Fitting an antibody to a transcobalamin-like C-terminal domain

An exposed protein surface poses a chemical problem: a binder must cover its greasy side chains while giving its polar groups partners to replace the water they lose. The site here mixes both kinds of group, across the strands and loops of a transcobalamin-like C-terminal domain-containing protein from Candidatus Zambryskibacteria. The binder is an antibody Fv. Every structure and effect on binding described here comes from computation, not experiment.

The target sequence is: MKYYRIGLLVLVALGLFIYTNRTIPIEKNINQEVVQAGATSLTIENLYTGKTVLISENETVLEMLEKLDLEDPQVRLSTKEYSGLGVLVESINGKKNGTDSKYWQYKVNDIMPQIGADKYKLKNGDRVEWYFDQSLF

The starting design is: VH: EVQLVESGGGLVQPGGSLRLSCAASGFFLDDPIVHWVRQAPGKGLEWVGAIDPGTGKTNYADSVKGRFTISADTSKNTAYLQMNSLRAEDTAVYYCARSSLVISKGLMVYWGQGTLVTVSS VL: DIQMTQSPSSLSASVGDRVTITCRASQVIRNYLAWYQQKPGKAPKLLIYAASYLFSGVPSRFSGSGSGTDFTLTISSLQPEDFATYYCQQYYSTPYTFGQGTKVEIK

This is the structural model for those sequences.
């Protein structure tokens, strides 16, 4: 984190003067939560290969997809909530679960997290891969 | 709301055959894996096997391999457990259970209420 | 095959007690561990998955911890409806296997 964006105080202090030393006794971790927490590498089968995505603190895998869905019409994200388990990703880029007996699945850093994408909180440097394949059995 | 209903249990002699059904309602397109789990009277849970209805792939516990066959009919949202060459130690309540794609195919999220199979002379 | 060993096999406890049940895997299963509750004559119900994630609708007095080979289910303040048998299950690899169960009885 460089000078300004440290983890996290938002300063109107724009204090052109370099002011910093005082007026803002609140800062630290509080402001970190509104600053970009880092970047991830996102791969989505037949859509993205190693795309760099800037993430906010506590941003989940699902929130990252939802953000991209707003920016890129090709994502065409569809989801379904399952009580007790979280949110299932039903389709990406026009491919729907069940087509050719294949389903959307994700890994983070080459490991399936065993939790819903809505619950996995991303960290700087995470490599996220969404793939459309048979349910491995 | 997901509901699973087993049926087809009953009394059968050793060496006999029986076919169990597991019918699902409320929700099935996103739960591909069907498990069969059994529980002998007064005993713990034992995984019997599972099927992925979309691919037809199956896996079985060694205790039933070669004697039991799991199949599925996706048009009826139903899985089947064909039990052949039944033995006294196969006496149990048989549950079907389904996984969820949200998490993992090995996790048994939804359970039926079970059907009793008694293998006795 | 991965063997799951629960301890204790049974225990007696009073309403309000803190109850701890352990489960050990014969090999590393990471966090692919579930806990189930079963009452007499009923099907098992999922309590916890991924070692520590509470299934929806499960009271917060239930918690799970552990990873690798050693896992714990804790009931922080036992309630009358918690008297049941509890099973751990690994879902790391087939054949999927259960612990032998821990019966929690009123005392």
């Amino acid at each position: 984190m460089k000078y300004y964006r440290i983890g996290l105080l938002v300063l109107v202090a724009l204090g052109l003067f370099i002011y910093t030393n005082r007026t803002i006794p609140i800062e630290k971790n509080i402001n970190q939560e509104v600053v970009q927490a880092g970047a991830t590498s996102l791969t989505i089968e037949n859509l993205y290969t190693g795309k760099t995505v800037l993430i906010s603190e506590n941003e989940t895998v699902l929130e990252m997809l939802e953000k991209l869905d707003l920016e890129d019409p090709q994502v065409r994200l569809s989801t379904k909530e399952y009580s007790g388990l979280g949110v299932l990703v039903e389709s990406i880029n026009g491919k729907k679960n069940g087509t050719d007996s294949k389903y959307w699945q994700y890994k983070v850093n080459d490991i399936m997290p065993q939790i819903g994408a809505d619950k996995y909180k991303l960290k700087n440097g995470d490599r996220v891969e969404w793939y459309f394949d048979q349910s491995l059995f | 709301e997901v509901q699973l209903v087993e049926s087809g249990g009953g009394l059968v002699q050793p060496g006999g055959s029986l076919r169990l059904s597991c019918a699902a309602s409320g929700f099935f397109l996103d739960d591909p894996i069907v498990h069969w789990v059994r529980q002998a009277p007064g005993k713990g849970l034992e995984w019997v096997g599972a099927i992925d209805p979309g691919t037809g792939k199956t896996n079985y516990a060694d205790s039933v391999k070669g004697r039991f066959t799991i199949s599925a009919d996706t048009s009826k949202n139903t899985a089947y457990l064909q039990m052949n060459s039944l033995r006294a130690e196969d006496t149990a309540v048989y549950y079907c259970a389904r996984s969820s794609l949200v998490i993992s195919k090995g996790l048994m999220v939804y359970w039926g209420q079970g059907t009793l199979v008694t293998v006795s002379s | 095959d991965i063997q799951m060993t629960q301890s204790p096999s049974s225990l007696s406890a009073s309403v309000g007690d803190r109850v701890t049940i352990t489960c050990r895997a014969s090999q590393v299963i990471r966090n692919y561990l579930a806990w189930y509750q079963q009452k007499p004559g009923k099907a098992p119900k999922l309590l916890i998955y991924a070692a520590s994630y509470l299934f929806s609708g499960v009271p917060s007095r239930f918690s799970g911890s552990g990873s690798g080979t050693d896992f714990t289910l804790t009931i922080s303040s036992l309630q009358p409806e918690d008297f049941a048998t509890y099973y751990c299950q690994q879902y790391y690899s087939t054949p999927y296997t259960f612990g032998q169960g821990t019966k929690v009885e009123i005392k």

Numbering runs sequentially along each chain, without an antibody numbering scheme. Each variant is made from and compared with the working design, the best so far, and its replacements are carried forward only if it does better.

Problem: I am weighing the variant with heavy-chain S100R and light-chain S56H. Does it bind better or worse than the working design?

Solution: Far worse, by prediction. The CDR-H3 serine only grazes target L85, and the CDR-L2 serine rests against target G84. The variant cannot be placed reliably on the target. Larger side chains may not fit here, but neither replacement can be blamed alone.

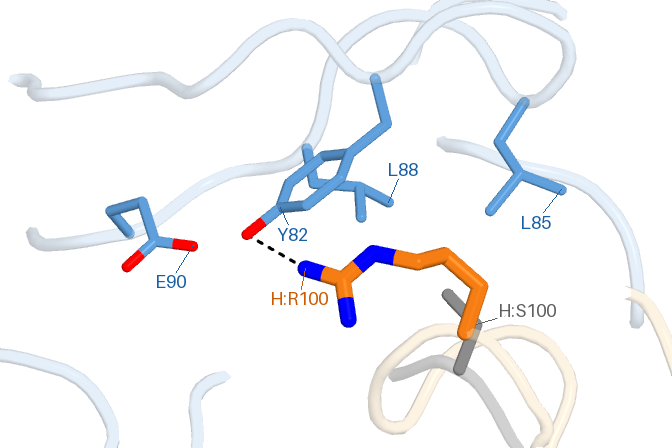
Heavy-chain S100R near target Y82, L85, L88 and E90, with the old side chain gray, the new one orange and target residues blue. In every panel, a dashed line is a polar contact in that particular model; some don't hold up in repeat predictions, and the text doesn't count them.

Problem: What consequence do heavy-chain T55Q and light-chain F55Q have for binding?

Solution: Predicted binding becomes weaker. The CDR-H2 threonine lies against target Q134, and the CDR-L2 phenylalanine covers target L85. Both glutamines make only glancing contact. A flexible, polar amide is probably a poor substitute for a ring beside leucine, though either loss could matter.

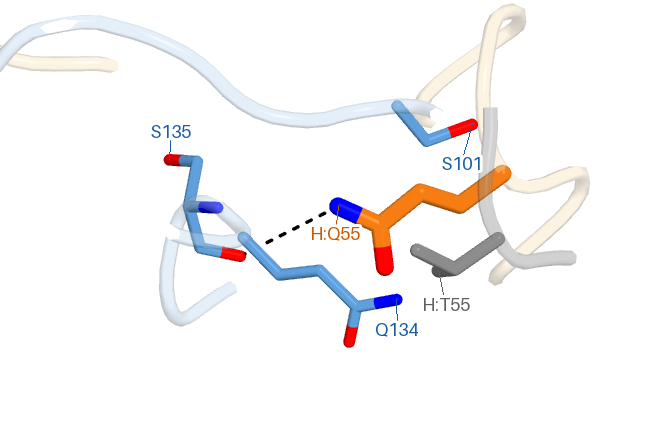
Heavy-chain T55Q with target S101, Q134 and S135.

Problem: Is binding lost with heavy-chain L101P and K105P?

Solution: No, it is predicted to be preserved. In CDR-H3, position 101 trades contact with target Y103 for target Y82 and L88. Position 105 gives up close contact with target L136 and F137, along with a hydrogen bond to the L136 backbone. Either the lysine contributes little or the new contacts make up for it.

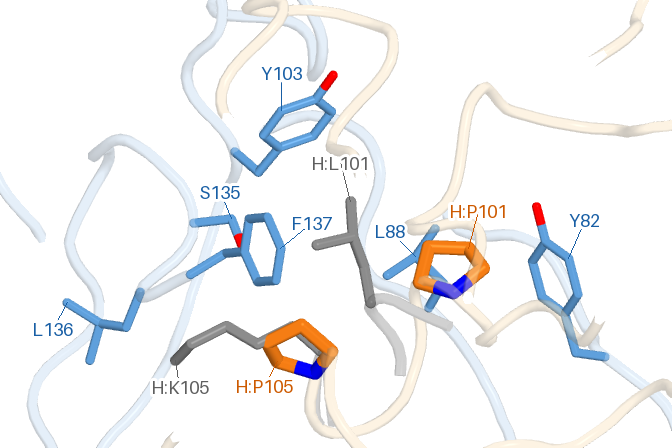
Heavy-chain L101P and K105P with target Y82, L88, Y103, S135, L136 and F137.

Problem: Do light-chain Y53Q and F55V improve complementarity with the target?

Solution: No, modelled binding worsens. These CDR-L2 rings lie on target I115 and L85, respectively. With both gone, the arrangement of the complex is too uncertain to assign new contacts. Broad aromatic faces plausibly suit these hydrophobic residues better than an amide and a short branch.

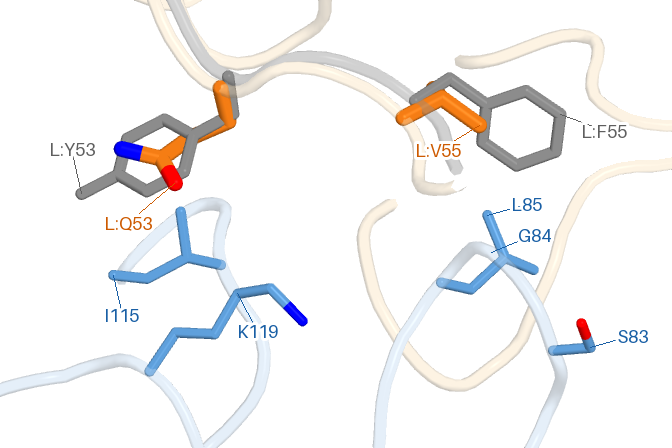
Light-chain Y53Q and F55V with target S83, G84, L85, I115 and K119.

Problem: Does the variant with heavy-chain D31N and L101I bind better or worse than the working design?

Solution: Better; predicted binding improves. The CDR-H1 aspartate has no stable partner, whereas the neutral asparagine nestles against target Y82 and hydrogen-bonds to it. The isoleucine keeps leucine's contact with target Y103 and adds S135. Neighboring heavy-chain V102 and I103 reach target Y103 and I115, respectively, although V102 leaves L85. The new bond and the resettled loop may both help, and both replacements join the working design.

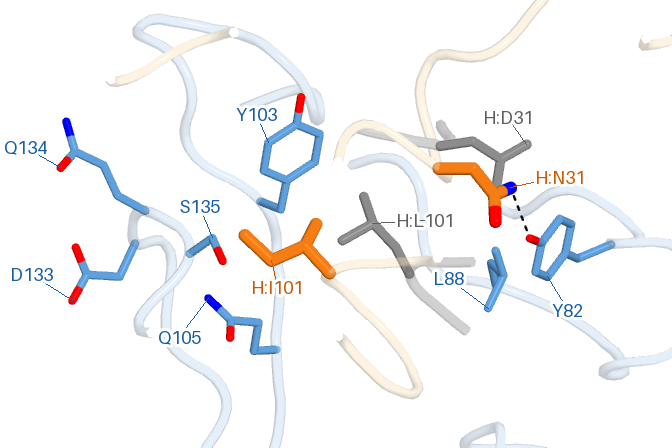
Heavy-chain D31N and L101I with target Y82, L88, Y103, Q105, D133, Q134 and S135.

Problem: How do heavy-chain D30Q and G54Y affect binding?

Solution: It becomes far weaker in the model. The CDR-H1 aspartate sits against target Y82 and L88; the glutamine instead meets target N97 and hydrogen-bonds to E90 and, through backbone, Y103. In CDR-H2, glycine's backbone hydrogen bond to target S101 disappears, and the tyrosine merely brushes S101 and Y103. The new bonds apparently cannot offset what the pair disturbs.

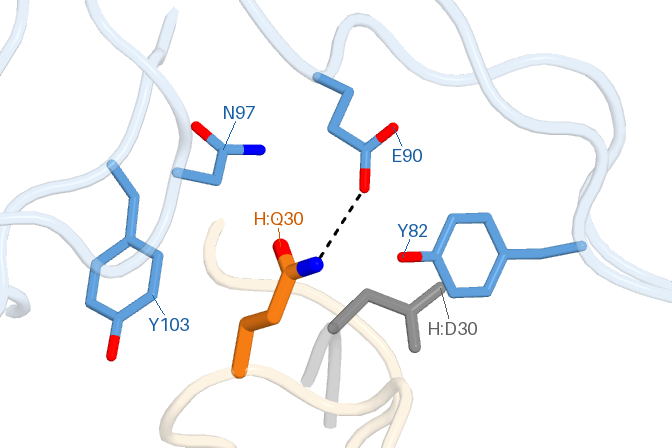
Heavy-chain D30Q with target Y82, E90, N97 and Y103, the old binder being laid onto the new pose.

Problem: Is binding lost with heavy-chain G54D?

Solution: Yes, predicted binding declines sharply. The backbone hydrogen bond to target S101 goes again, the aspartate hardly meets S101 or Y103, and contacts around target Y82 rearrange. Since tyrosine and aspartate both lose this bond, the loop probably needs glycine's small size or backbone freedom to approach the target.

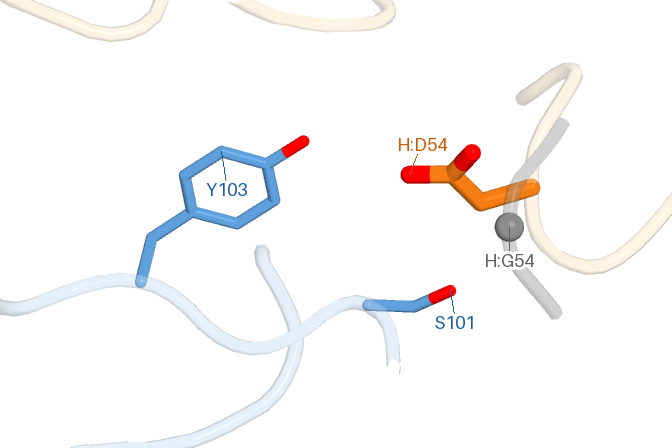
Heavy-chain G54D with target S101 and Y103.

Problem: Do heavy-chain Y110W and light-chain F55A improve the fit?

Solution: No, computed binding worsens. At the end of CDR-H3, tryptophan keeps tyrosine's contact with target Y82 and adds L85. Alanine, however, gives up phenylalanine's hold on target G84 and L85, and light-chain Y49 loses L85 too. Every variant lacking light-chain F55 fares worse, which suggests the ring matters, although it is never replaced alone.

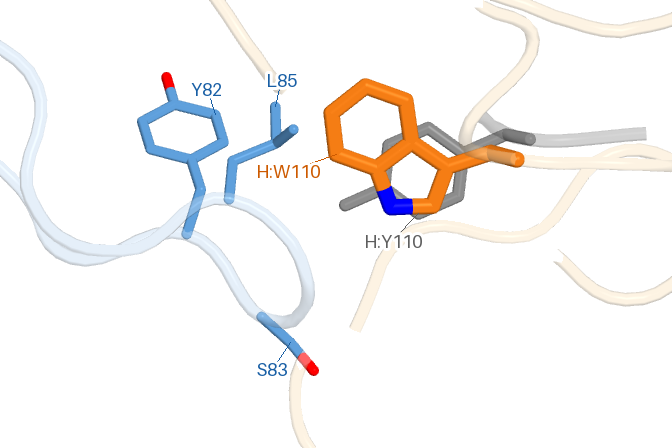
Heavy-chain Y110W with target Y82, S83 and L85.

Problem: Should I expect better or worse binding from heavy-chain S100T with light-chain A50S?

Solution: Worse; predicted binding drops. Heavy-chain S100 now lies against target Y82, but threonine loses that contact and only skims L85. In CDR-L2, serine turns alanine's faint contact into a hydrogen bond to the target Q114 backbone. Taken with the earlier arginine, this hints that heavy-chain position 100 has little spare room, though both variants include a second replacement.

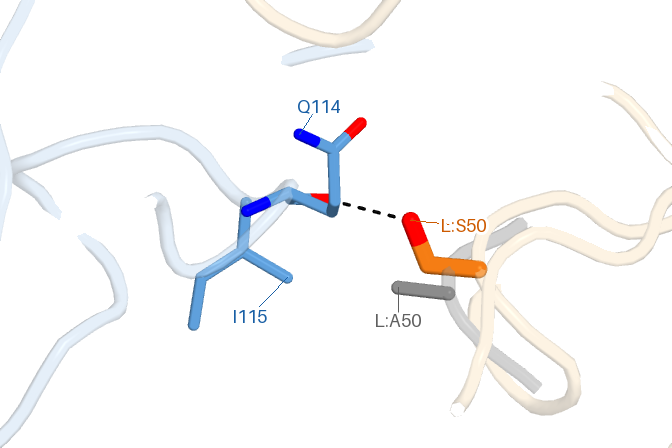
Light-chain A50S with target Q114 and I115.

Problem: What does light-chain Y91L do to binding?

Solution: Modelled binding becomes weaker. This CDR-L3 tyrosine only brushes target Q114, and leucine makes no lasting contact. So small a direct loss hardly explains the result. Heavy-chain contacts also shift, with D30 and S100 leaving target Y82, so the ring may support the neighboring loops.

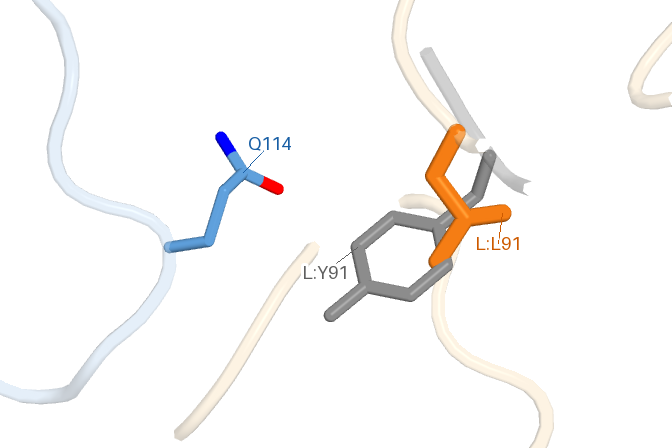
Light-chain Y91L with target Q114.

Problem: Is binding lost with heavy-chain N59F?

Solution: Yes, a large decline is predicted. This CDR-H2 asparagine rests against target F137 and hydrogen-bonds to its backbone. The variant yields no trustworthy placement, so its contacts are unknown. Phenylalanine's side chain cannot supply that bond and may be too bulky, however attractive a pair of rings might seem.

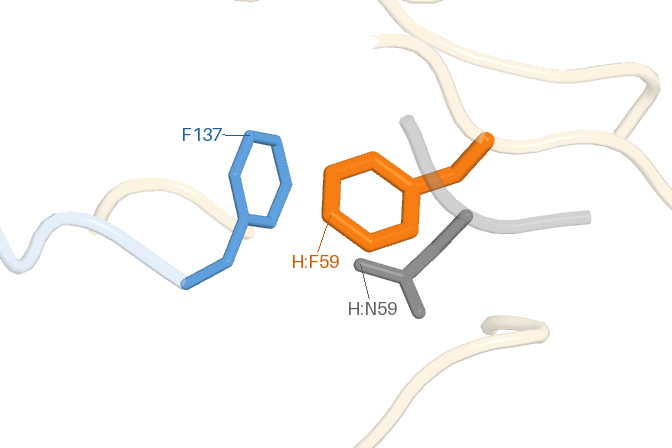
Heavy-chain N59F with target F137.

Problem: Do heavy-chain K105G and light-chain Y32V improve complementarity?

Solution: Yes, predicted binding improves. The lysine contacts target S135 and L136 and hydrogen-bonds to the L136 backbone, while glycine only skims that stretch. In CDR-L1, valine keeps tyrosine's contact with target Q114 but drops its hydrogen bond to the M112 backbone. These losses do not explain a gain; perhaps less bulk lets the loops settle. Both replacements are carried forward.

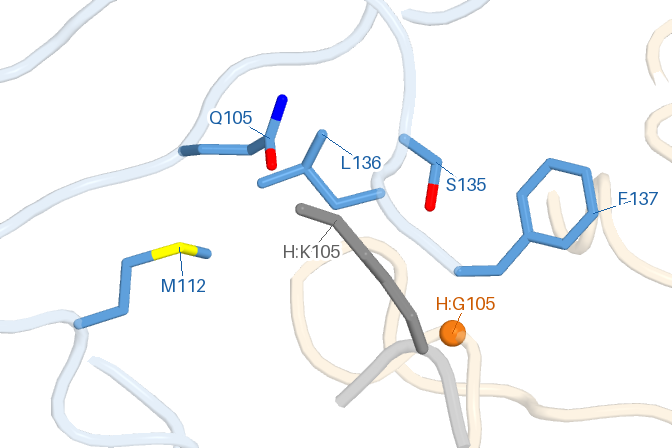
Heavy-chain K105G with target Q105, M112, S135, L136 and F137.

Problem: Is the variant with heavy-chain I101P and light-chain N31D a better or worse binder?

Solution: Neither; predicted binding is about the same. The isoleucine by now only grazes target L88, whereas proline sits against Y82 and L88. Light-chain position 31, in CDR-L1, stays marginal, moving from target P113 to Q114. Heavy-chain V102 gains target L85 and G86, but heavy-chain S104 loses its hydrogen bond to Q114. These changes may cancel.

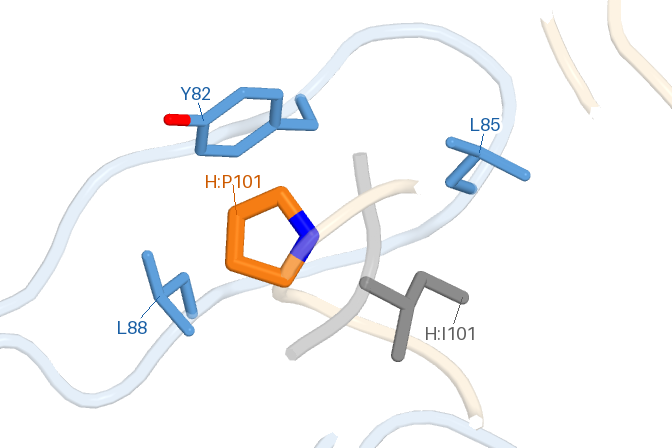
Heavy-chain I101P with target Y82, L85 and L88.

Problem: What consequence does heavy-chain L29S have for binding?

Solution: Computed binding becomes stronger. This CDR-H1 leucine has no regular target contact, and serine scarcely reaches target Y103. The gains lie elsewhere: heavy-chain D30 meets target L88, heavy-chain V102 meets L85, and heavy-chain G105 forms a backbone-to-backbone hydrogen bond with L136. Removing bulk seems to help indirectly, by letting the loops reseat. The replacement enters the working design.

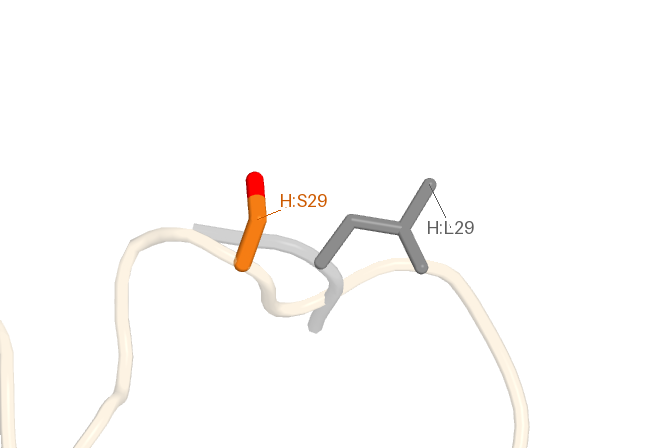
Heavy-chain L29S, with no target residue close enough to be drawn.

Problem: Is binding lost with heavy-chain N31Y?

Solution: No, the model has it preserved. Asparagine's hydrogen bond to target Y82 gives way to one between tyrosine and the target S83 backbone, plus contact with L85. Heavy-chain D30 gains a backbone bond to Y82, while other contacts with target L88 and S135 lapse. It looks like an even trade between neutral hydrogen-bonding residues, and the asparagine stays.

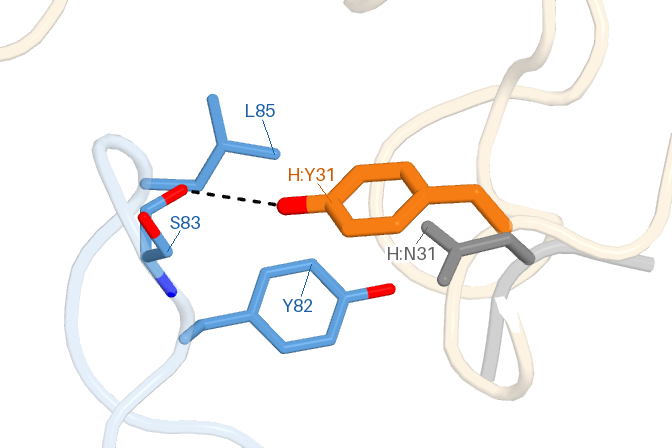
Heavy-chain N31Y with target Y82, S83 and L85.

Problem: Does heavy-chain S29G improve the fit?

Solution: No, predicted binding is essentially unchanged. Glycine, like serine, comes only fleetingly near target Y103. This suggests that serine's advantage over leucine lies in its small size and owes little to its hydroxyl. The working design keeps serine.

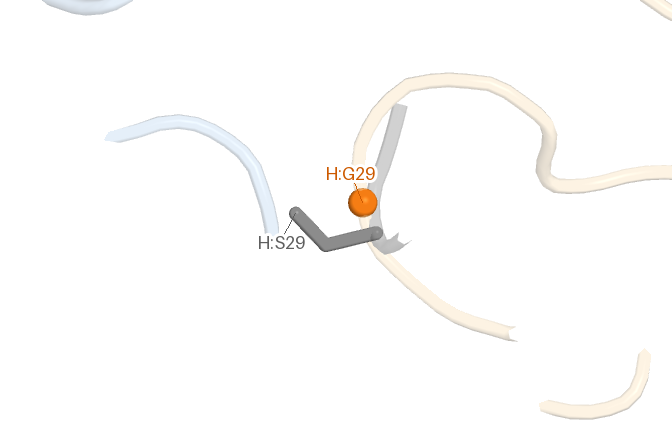
Heavy-chain S29G, with no target residue near enough to be shown.

Problem: Does the variant with heavy-chain I103S and light-chain V32R bind better or worse?

Solution: Far worse, according to the prediction. The CDR-H3 isoleucine spans target L85, Q114 and I115, while serine retains just a trace of contact with Q114. Arginine still lies against Q114, as valine does. Lost hydrophobic cover is the likelier cause, but arginine's bulk and charge may share the blame.

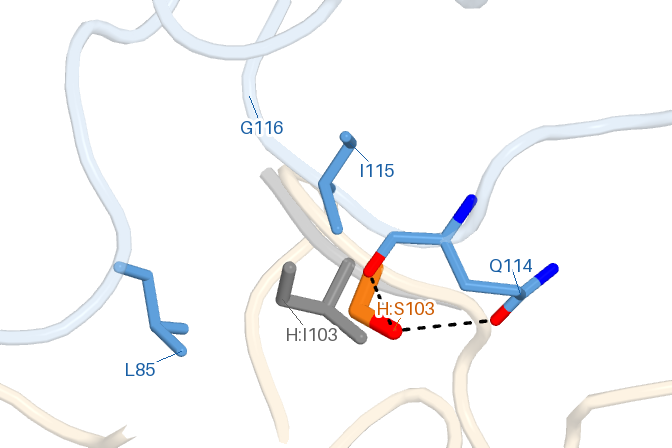
Heavy-chain I103S with target L85, Q114, I115 and G116.

The best design overall carries heavy-chain L29S, D31N, L101I and K105G with light-chain Y32V. It is predicted to bind far better than the start, and its interface is modelled with confidence.

Its sequence is: VH: EVQLVESGGGLVQPGGSLRLSCAASGFFSDNPIVHWVRQAPGKGLEWVGAIDPGTGKTNYADSVKGRFTISADTSKNTAYLQMNSLRAEDTAVYYCARSSIVISGGLMVYWGQGTLVTVSS VL: DIQMTQSPSSLSASVGDRVTITCRASQVIRNVLAWYQQKPGKAPKLLIYAASYLFSGVPSRFSGSGSGTDFTLTISSLQPEDFATYYCQQYYSTPYTFGQGTKVEIK

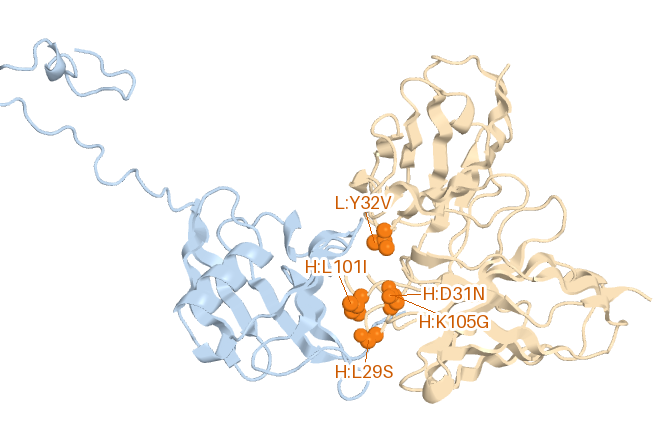
The whole final complex, with the target pale blue, the binder pale orange and side chains that differ from the start as orange spheres.

For this target, the predictions favor hydrophobic cover over Y82, L85, L88, Y103 and I115. Heavy-chain I101, V102 and I103 supply it from CDR-H3, with proline apparently tolerated at 101, while the rings of light-chain Y53 and F55 cover target I115 and L85.

Around that core, they favor well-placed polar partners: a neutral hydrogen-bonding residue at heavy-chain 31, glycine at heavy-chain 54 for the backbone bond to target S101, and asparagine at heavy-chain 59 for the backbone of target F137. In the final model, heavy-chain D30 also forms a salt bridge with target K80, despite lying near E90, and heavy-chain S104 hydrogen-bonds to target Q114.

Small residues are favored at heavy-chain 29 and, on evidence from paired replacements, at heavy-chain 100 and 105 and light-chain 32. The predictions argue against adding a side chain at heavy-chain 54, putting phenylalanine at heavy-chain 59, making heavy-chain 103 small and polar, or removing the rings at light-chain 53, 55 and 91.